# Mutating a minibinder against NADH-quinone oxidoreductase subunit C

The target was NADH-quinone oxidoreductase subunit C from Terriglobia.

Target sequence: MLPDNLKDMAVPAAIEAWDSAVVTGGSHEFGETLLFVQPERIVAVCQYLKTQLKFERLSGVTCIDRFPAEPRFEVLYLLHSIARNERLKLKVALGSDAPQVESVTAVWAGADWYEREVFDLFGVKFHNHPNLKRLMMPEDWEGHPLRKDFPVHGHKYSYQND

Starting binder sequence: ESLLERYARIFYNLVDKYLSNPEDREEMLREFAEEFPEGEGRSDGDIFRAFIKMVRFIVRKFYDEGPDDEKLEELIERVREIFRNR

All structures and effects on binding described here were predicted by computer, not measured.

## Trial 1: R6H, R49I and F83Y

With R6H, R49I and F83Y, predicted binding was much weaker than for the starting design. Binder position 6 had no stable target contact before or after. On helix 3, R49 had brushed the target loop around P145 to F150, whereas I49 made no lasting contact. On helix 4, F83 had packed against target M137, but Y83 only grazed W141. The binder shifted, and its I76 and V79 lost their packing on target W113 and M136. The starting sequence remained the working design.

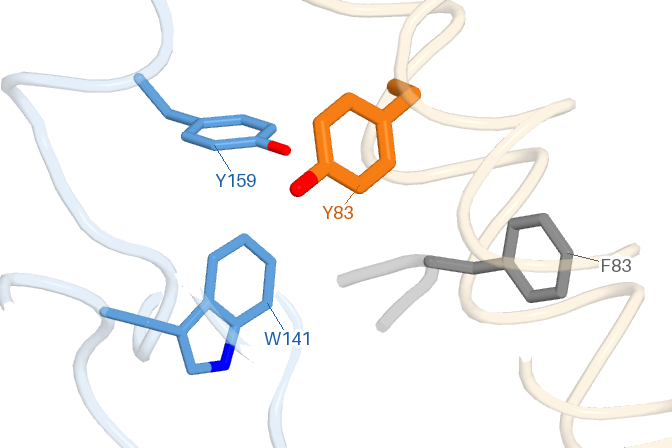
F83Y near target W141 and Y159, with the old binder laid onto the new pose, the old side chain gray, the new one orange and target residues blue. Each close-up shows one of several predicted models, with close polar atoms joined by dashes; the text follows the consensus of the predictions, so the two can differ.

## Trial 2: R9V and D64T

R9V and D64T made the binder far less likely to bind, by the model, and no reliable bound arrangement emerged. R9, on helix 1, had stayed clear of the target, while D64, on helix 3, had hydrogen-bonded to target Y114. Threonine lacks aspartate's charge and is less suited to helices, either of which may have mattered, though R9V could also have contributed.

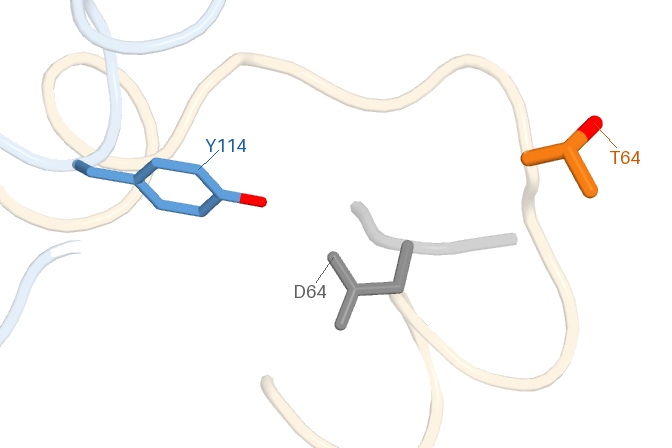
D64T beside target Y114, with the variant laid onto the earlier design's pose.

## Trial 3: R56E and V79M

The variant carrying R56E and V79M came out far behind in the prediction and could not be placed confidently on the target. R56, on helix 3, had formed a salt bridge with target E117, hydrogen-bonded to T62 and packed against L121 and M136. Glutamate would put a negative charge near E117, a plausible cause of the loss. V79 had also rested on target M136, where a longer methionine might not fit.

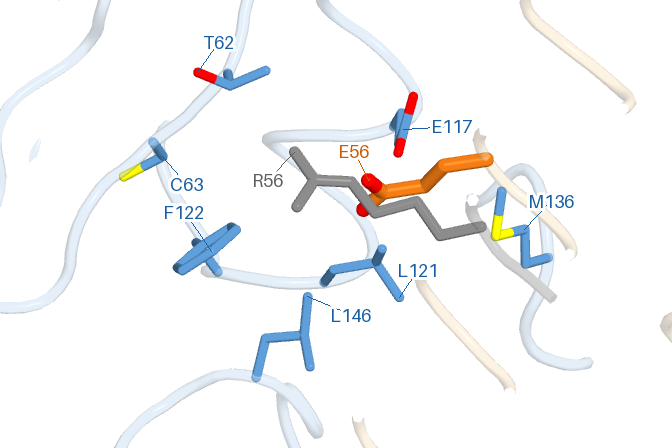
R56E with target T62, E117, L121 and M136.

## Trial 4: L3F and D64Y

Predicted binding fell sharply with L3F and D64Y, leaving no trustworthy pose. L3, on helix 1, had packed against target Y159, and D64 had hydrogen-bonded to target Y114. Both mutations put aromatic rings in place of smaller side chains. Crowding was possible at either site, as was a cost from losing the carboxylate.

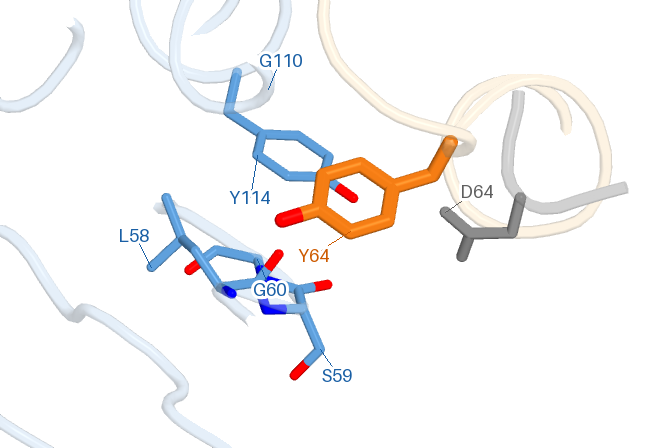
D64Y near target S59, G60 and Y114, with the variant laid onto the earlier design's pose.

## Trial 5: K53L and Y63F

Together, K53L and Y63F left the design less likely to bind, by the model. Both helix 3 positions kept their partners: L53 packed on target L146, and F63 on W113 and Y114. Binder F48 and F83 gained packing, while R60 lost its packing against target Y114. The contacts did not clearly explain the decline, but removing a charge and a hydroxyl from this pair brought no benefit.

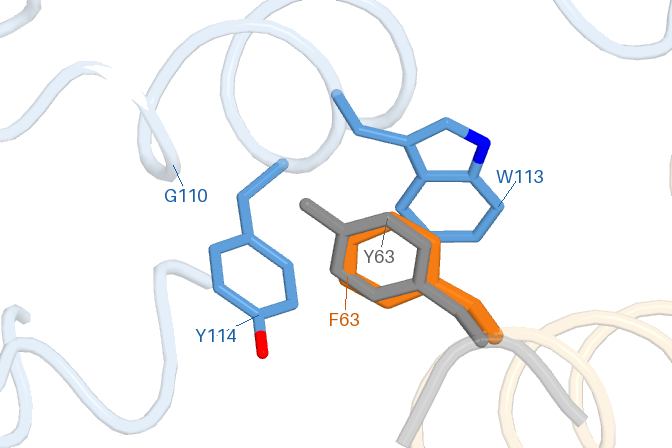
Y63F with target G110, W113 and Y114.

## Trial 6: R49I, R80W and F83I

R49I, R80W and F83I gave much weaker predicted binding. I49 packed on target P145 and F150. R80, on helix 4, had hydrogen-bonded to the backbone of target R134 and L135, despite lying near the positive R116. W80 instead bonded to the M136 backbone and packed on M137, P138 and W141. Meanwhile I83 lost the contact F83 had made with target M137, and binder I52 came away from P145 and L146. The new contacts, including a salt bridge from binder R84 to target D140, apparently did not make up for those lost.

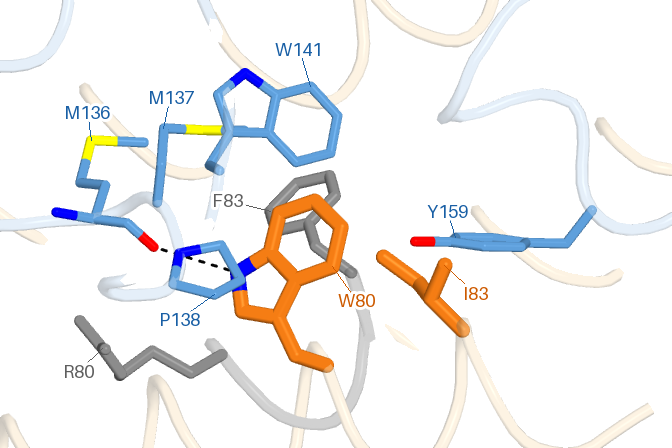
R80W and F83I near target M136, M137, P138 and W141, with the old binder laid onto the new pose.

## Trial 7: R84E and N85S

The prediction put R84E with N85S far behind the working design. Near the end of helix 4, R84 had only skimmed target P138, and E84 packed against it. Position 85 had no stable contact in either form, yet the whole binder shifted. These contacts offered little explanation, although the charge reversal near acidic target E139 and D140 may have been unfavorable.

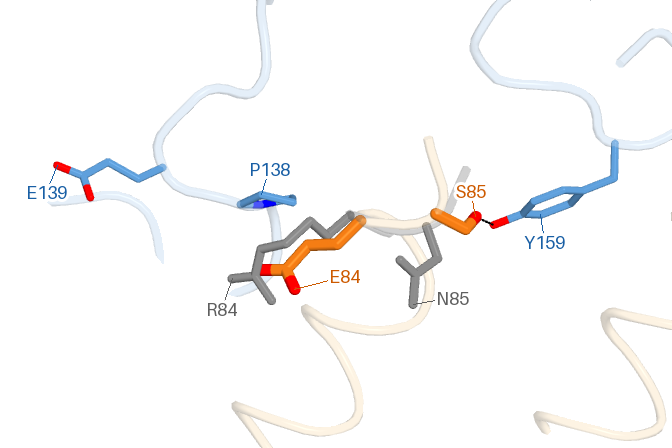
R84E and N85S with target P138, E139 and Y159.

## Trial 8: R49F, R60K and R84V

With R49F, R60K and R84V, the binder was much less likely to bind, by the model, and had no dependable pose. R49 and R84 had touched the target only lightly. R60, on helix 3, had made a salt bridge with target E117, hydrogen-bonded to the V61 backbone and packed on Y114. Lysine keeps the charge but lacks arginine's flat, branched hydrogen-bonding group, so charge alone may not have sufficed. The other mutations left that uncertain.

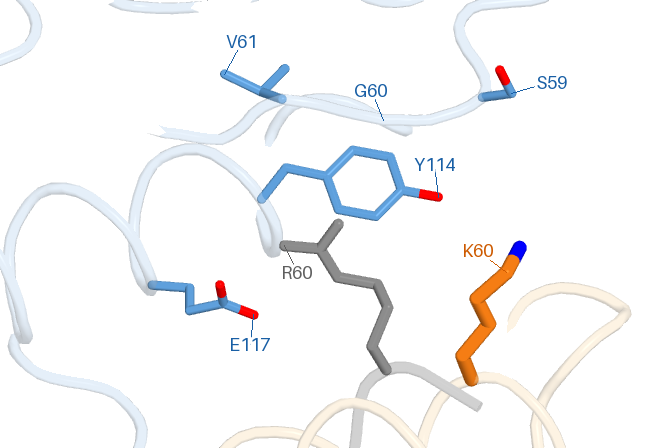
R60K near target V61, Y114 and E117, with the variant laid onto the earlier design's pose.

## Trial 9: R49Q and R60N

Predicted binding was far weaker with R49Q and R60N, again without a credible complex. Both mutations replaced arginine with a shorter, neutral amide. N60 could not form the salt bridge with target E117 and would probably struggle to reach the V61 backbone. Q49 also removed a positive charge beside the target loop around R147.

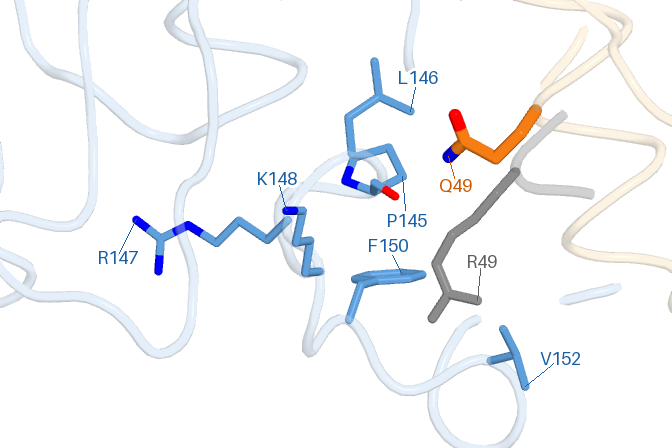
R49Q beside target P145, L146, R147 and F150, with the variant laid onto the earlier design's pose.

## Trial 10: D64V and R80M

D64V and R80M came out far behind in the prediction, with the binder's position unresolved. Neither new side chain could keep the original hydrogen bonds, from D64 to target Y114 and from R80 to the backbone of target R134 and L135. Methionine removed the like charge near target R116, but any relief was apparently outweighed.

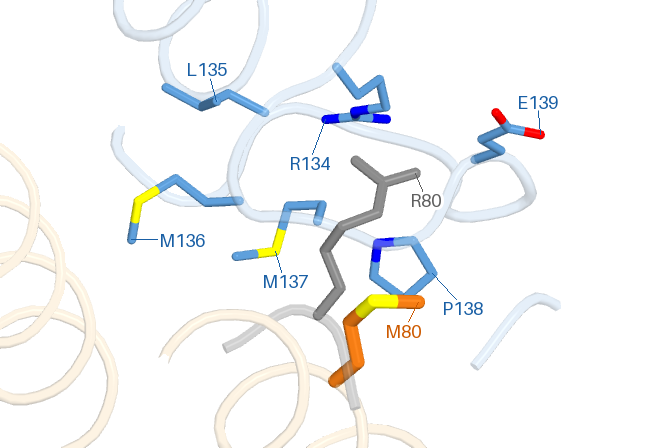
R80M with target R134, L135, M136 and M137.

## Trial 11: R56G, R80L and R84H

By the model, R56G, R80L and R84H made binding much less likely, and no convincing pose was found. Glycine removed the whole side chain that had engaged target T62, E117, L121 and M136, and may have loosened helix 3. L80 could not donate side-chain hydrogen bonds to the target backbone, while H84 replaced a marginal contact with target P138. The damage could not be assigned to one mutation.

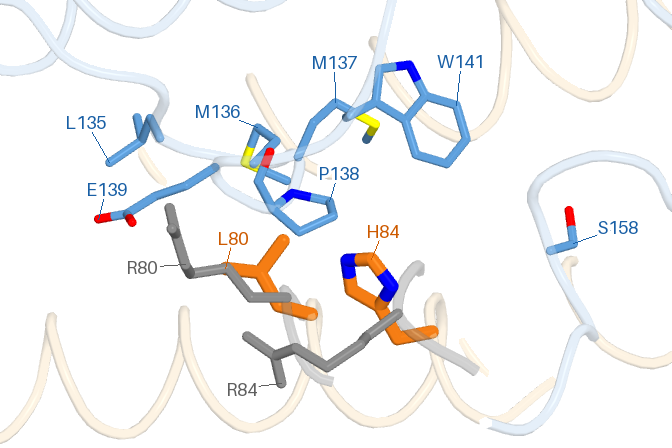
R80L and R84H with target L135, M136, P138 and E139.

## Trial 12: R49N, L72M and F83M

Combining R49N, L72M and F83M greatly weakened predicted binding and left the placement uncertain. On helix 4, L72 had packed on target W113 and F83 on M137. Methionine is also hydrophobic, but its flexible chain may have matched these surfaces less well. N49 shortened and neutralized a side chain that had only grazed the target. The working design was still the starting sequence.

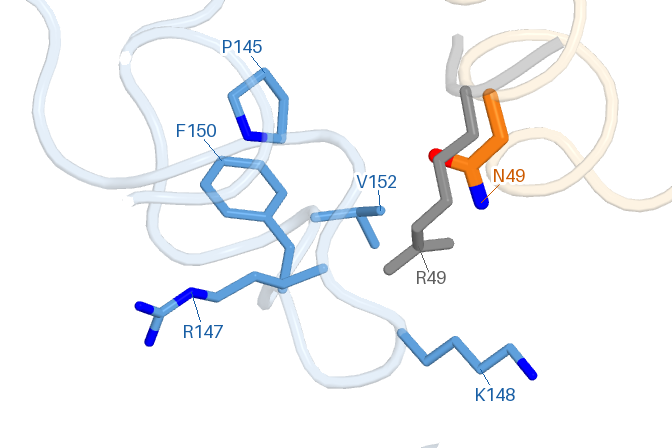
R49N near target P145, R147 and F150, with the variant laid onto the earlier design's pose.

## Trial 13: E31A, G45L and R49K

With E31A, G45L and R49K, predicted binding was stronger. Position 31, on helix 2, stayed away from the target. On helix 3, G45 had scarcely touched target V152, whereas L45 packed against P151. K49 turned arginine's glancing contact into hydrogen bonds with the backbone of target R147 and F150, along with packing on F150. Binder F83 gained target M136, though R56 lost L121.

Lysine's amine suits backbone carbonyls, and leucine supplies a nonpolar surface that glycine lacks. The two probably secured this end of helix 3, although neither was tested alone. All three mutations were carried into the new working design.

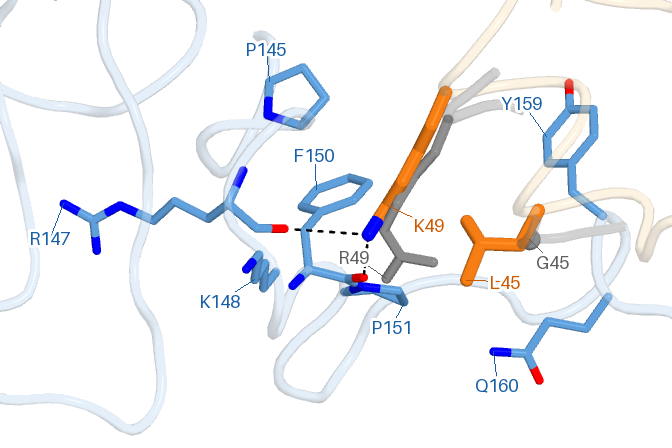
R49K and G45L with target R147, F150 and P151.

## Trial 14: E40P, V59I and V79I

E40P, V59I and V79I came out behind the new working design in the prediction. Loop position 40 had no stable target contact in either form. On helix 3, V59 had packed on target W113, while I59 packed on M136 instead. I79 kept valine's contact with M136, and binder R56 and R80 gained contacts. The interface did not readily explain the loss. Proline may have constrained the binder's loop, or the isoleucines may together have crowded target M136. The mutations were dropped.

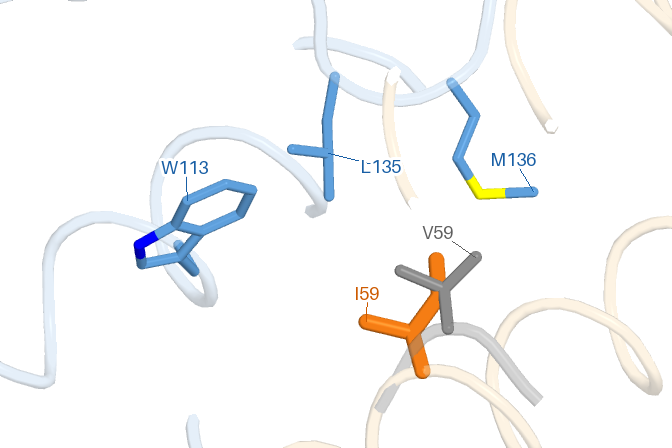
V59I with target W113, L135 and M136.

## Trial 15: F48D and R80K

The design with F48D and R80K was far less likely to bind, by the model. F48, on helix 3, had packed against target W141, whereas D48 lay against V152. K80 kept none of arginine's backbone hydrogen bonds or its packing on target P138. The binder moved, pulling L45 off target P151 and K49 off F150. A carboxylate is a poor substitute for a ring in hydrophobic packing, and lysine apparently could not stand in for arginine, so both may have contributed.

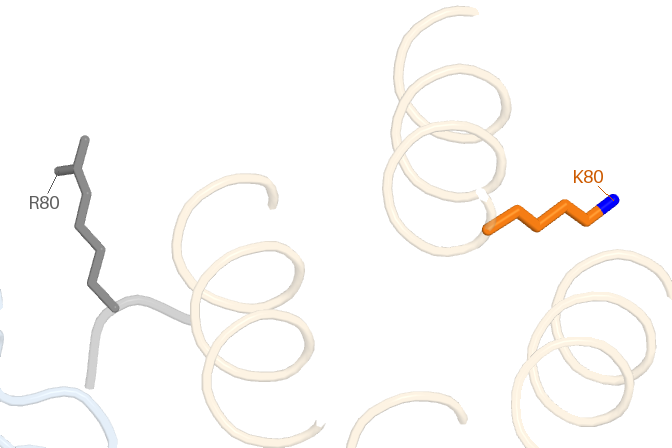
R80K, with the old binder laid onto the new pose and no target residue close enough to be drawn.

## Trial 16: I10H and F48L

Predicted binding was essentially unchanged by I10H and F48L. Position 10, on helix 1, made no lasting target contact. L48 preserved the packing on target W141 and added Y157. Binder R56 regained target L121, while F83 lost M136. Set beside the aspartate variant, this suggested that position 48 needed a hydrophobic side chain, though not necessarily a ring. The working design stayed as it was.

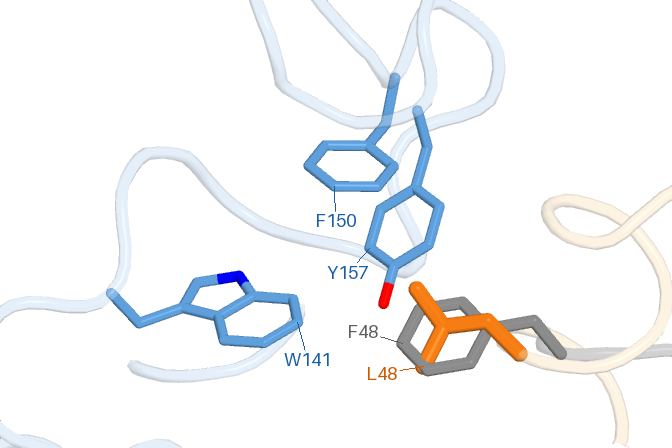
F48L with target W141, F150 and Y157.

## Trial 17: V59I and I76F

V59I and I76F came out ahead in the prediction. This time I59 kept target W113 while also reaching M136. On helix 4, F76 packed on target W113 and L135 as isoleucine had, but with a broader aromatic face. Binder F48 gained target P145 and R56 gained L121 and L146, while R80 lost its bond to the R134 backbone.

The larger side chains probably filled the hydrophobic patch more completely. Since V59I had also appeared in a variant that fell behind, the gain might have come from F76 or from the pairing. Both mutations were kept.

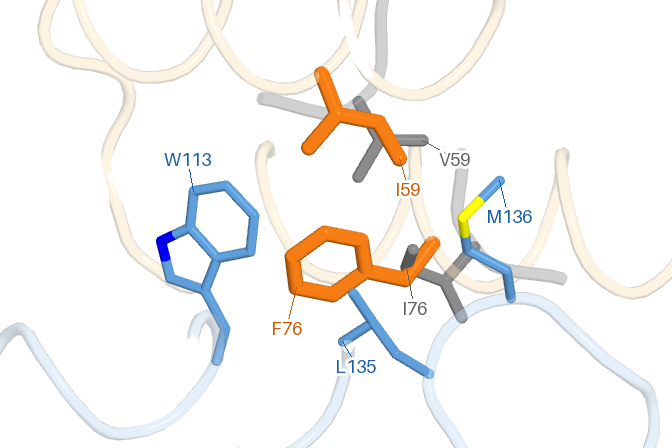
I76F and V59I with target W113, L135 and M136.

## The final design

The best design overall came from trial 17 and carried E31A, G45L, R49K, V59I and I76F. Its predicted binding was far stronger than at the start, and its interface was modelled with confidence.

Final binder sequence: ESLLERYARIFYNLVDKYLSNPEDREEMLRAFAEEFPEGEGRSDLDIFKAFIKMVRFIIRKFYDEGPDDEKLEELFERVREIFRNR

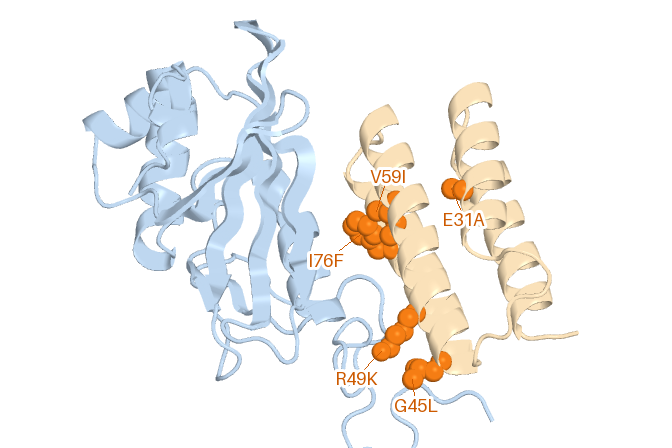
The whole final complex, with the target pale blue, the binder pale orange and side chains that differ from the start as orange spheres.

## What this target wants from a binder

The predictions favored hydrophobic packing from binder helices 3 and 4. I59, Y63 and F76 covered target W113, while I52, V55, I59, V79 and F83 gathered around target M136. Position 48 accepted phenylalanine or leucine against target W141. At the neighboring target loop, the favored pairing was leucine at 45, on F150 and P151, with lysine at 49 bonding to the backbone.

The predictions also favored keeping the charged residues around this packing. In the final model, binder R56 paired with target E117 and bonded to T62, and D64 formed a salt bridge with target R57. Binder R60 and R80 bonded to the target backbone at S59 and L135, respectively. Every variant that altered one of these positions fell far behind, even with lysine replacing arginine at 60 or 80, although each carried other mutations too.

On that evidence, the changes to avoid were replacing those residues, introducing an acid at 48 or 84, and giving up F83. The model favored designs that kept these features while adding packing and backbone hydrogen bonds around them.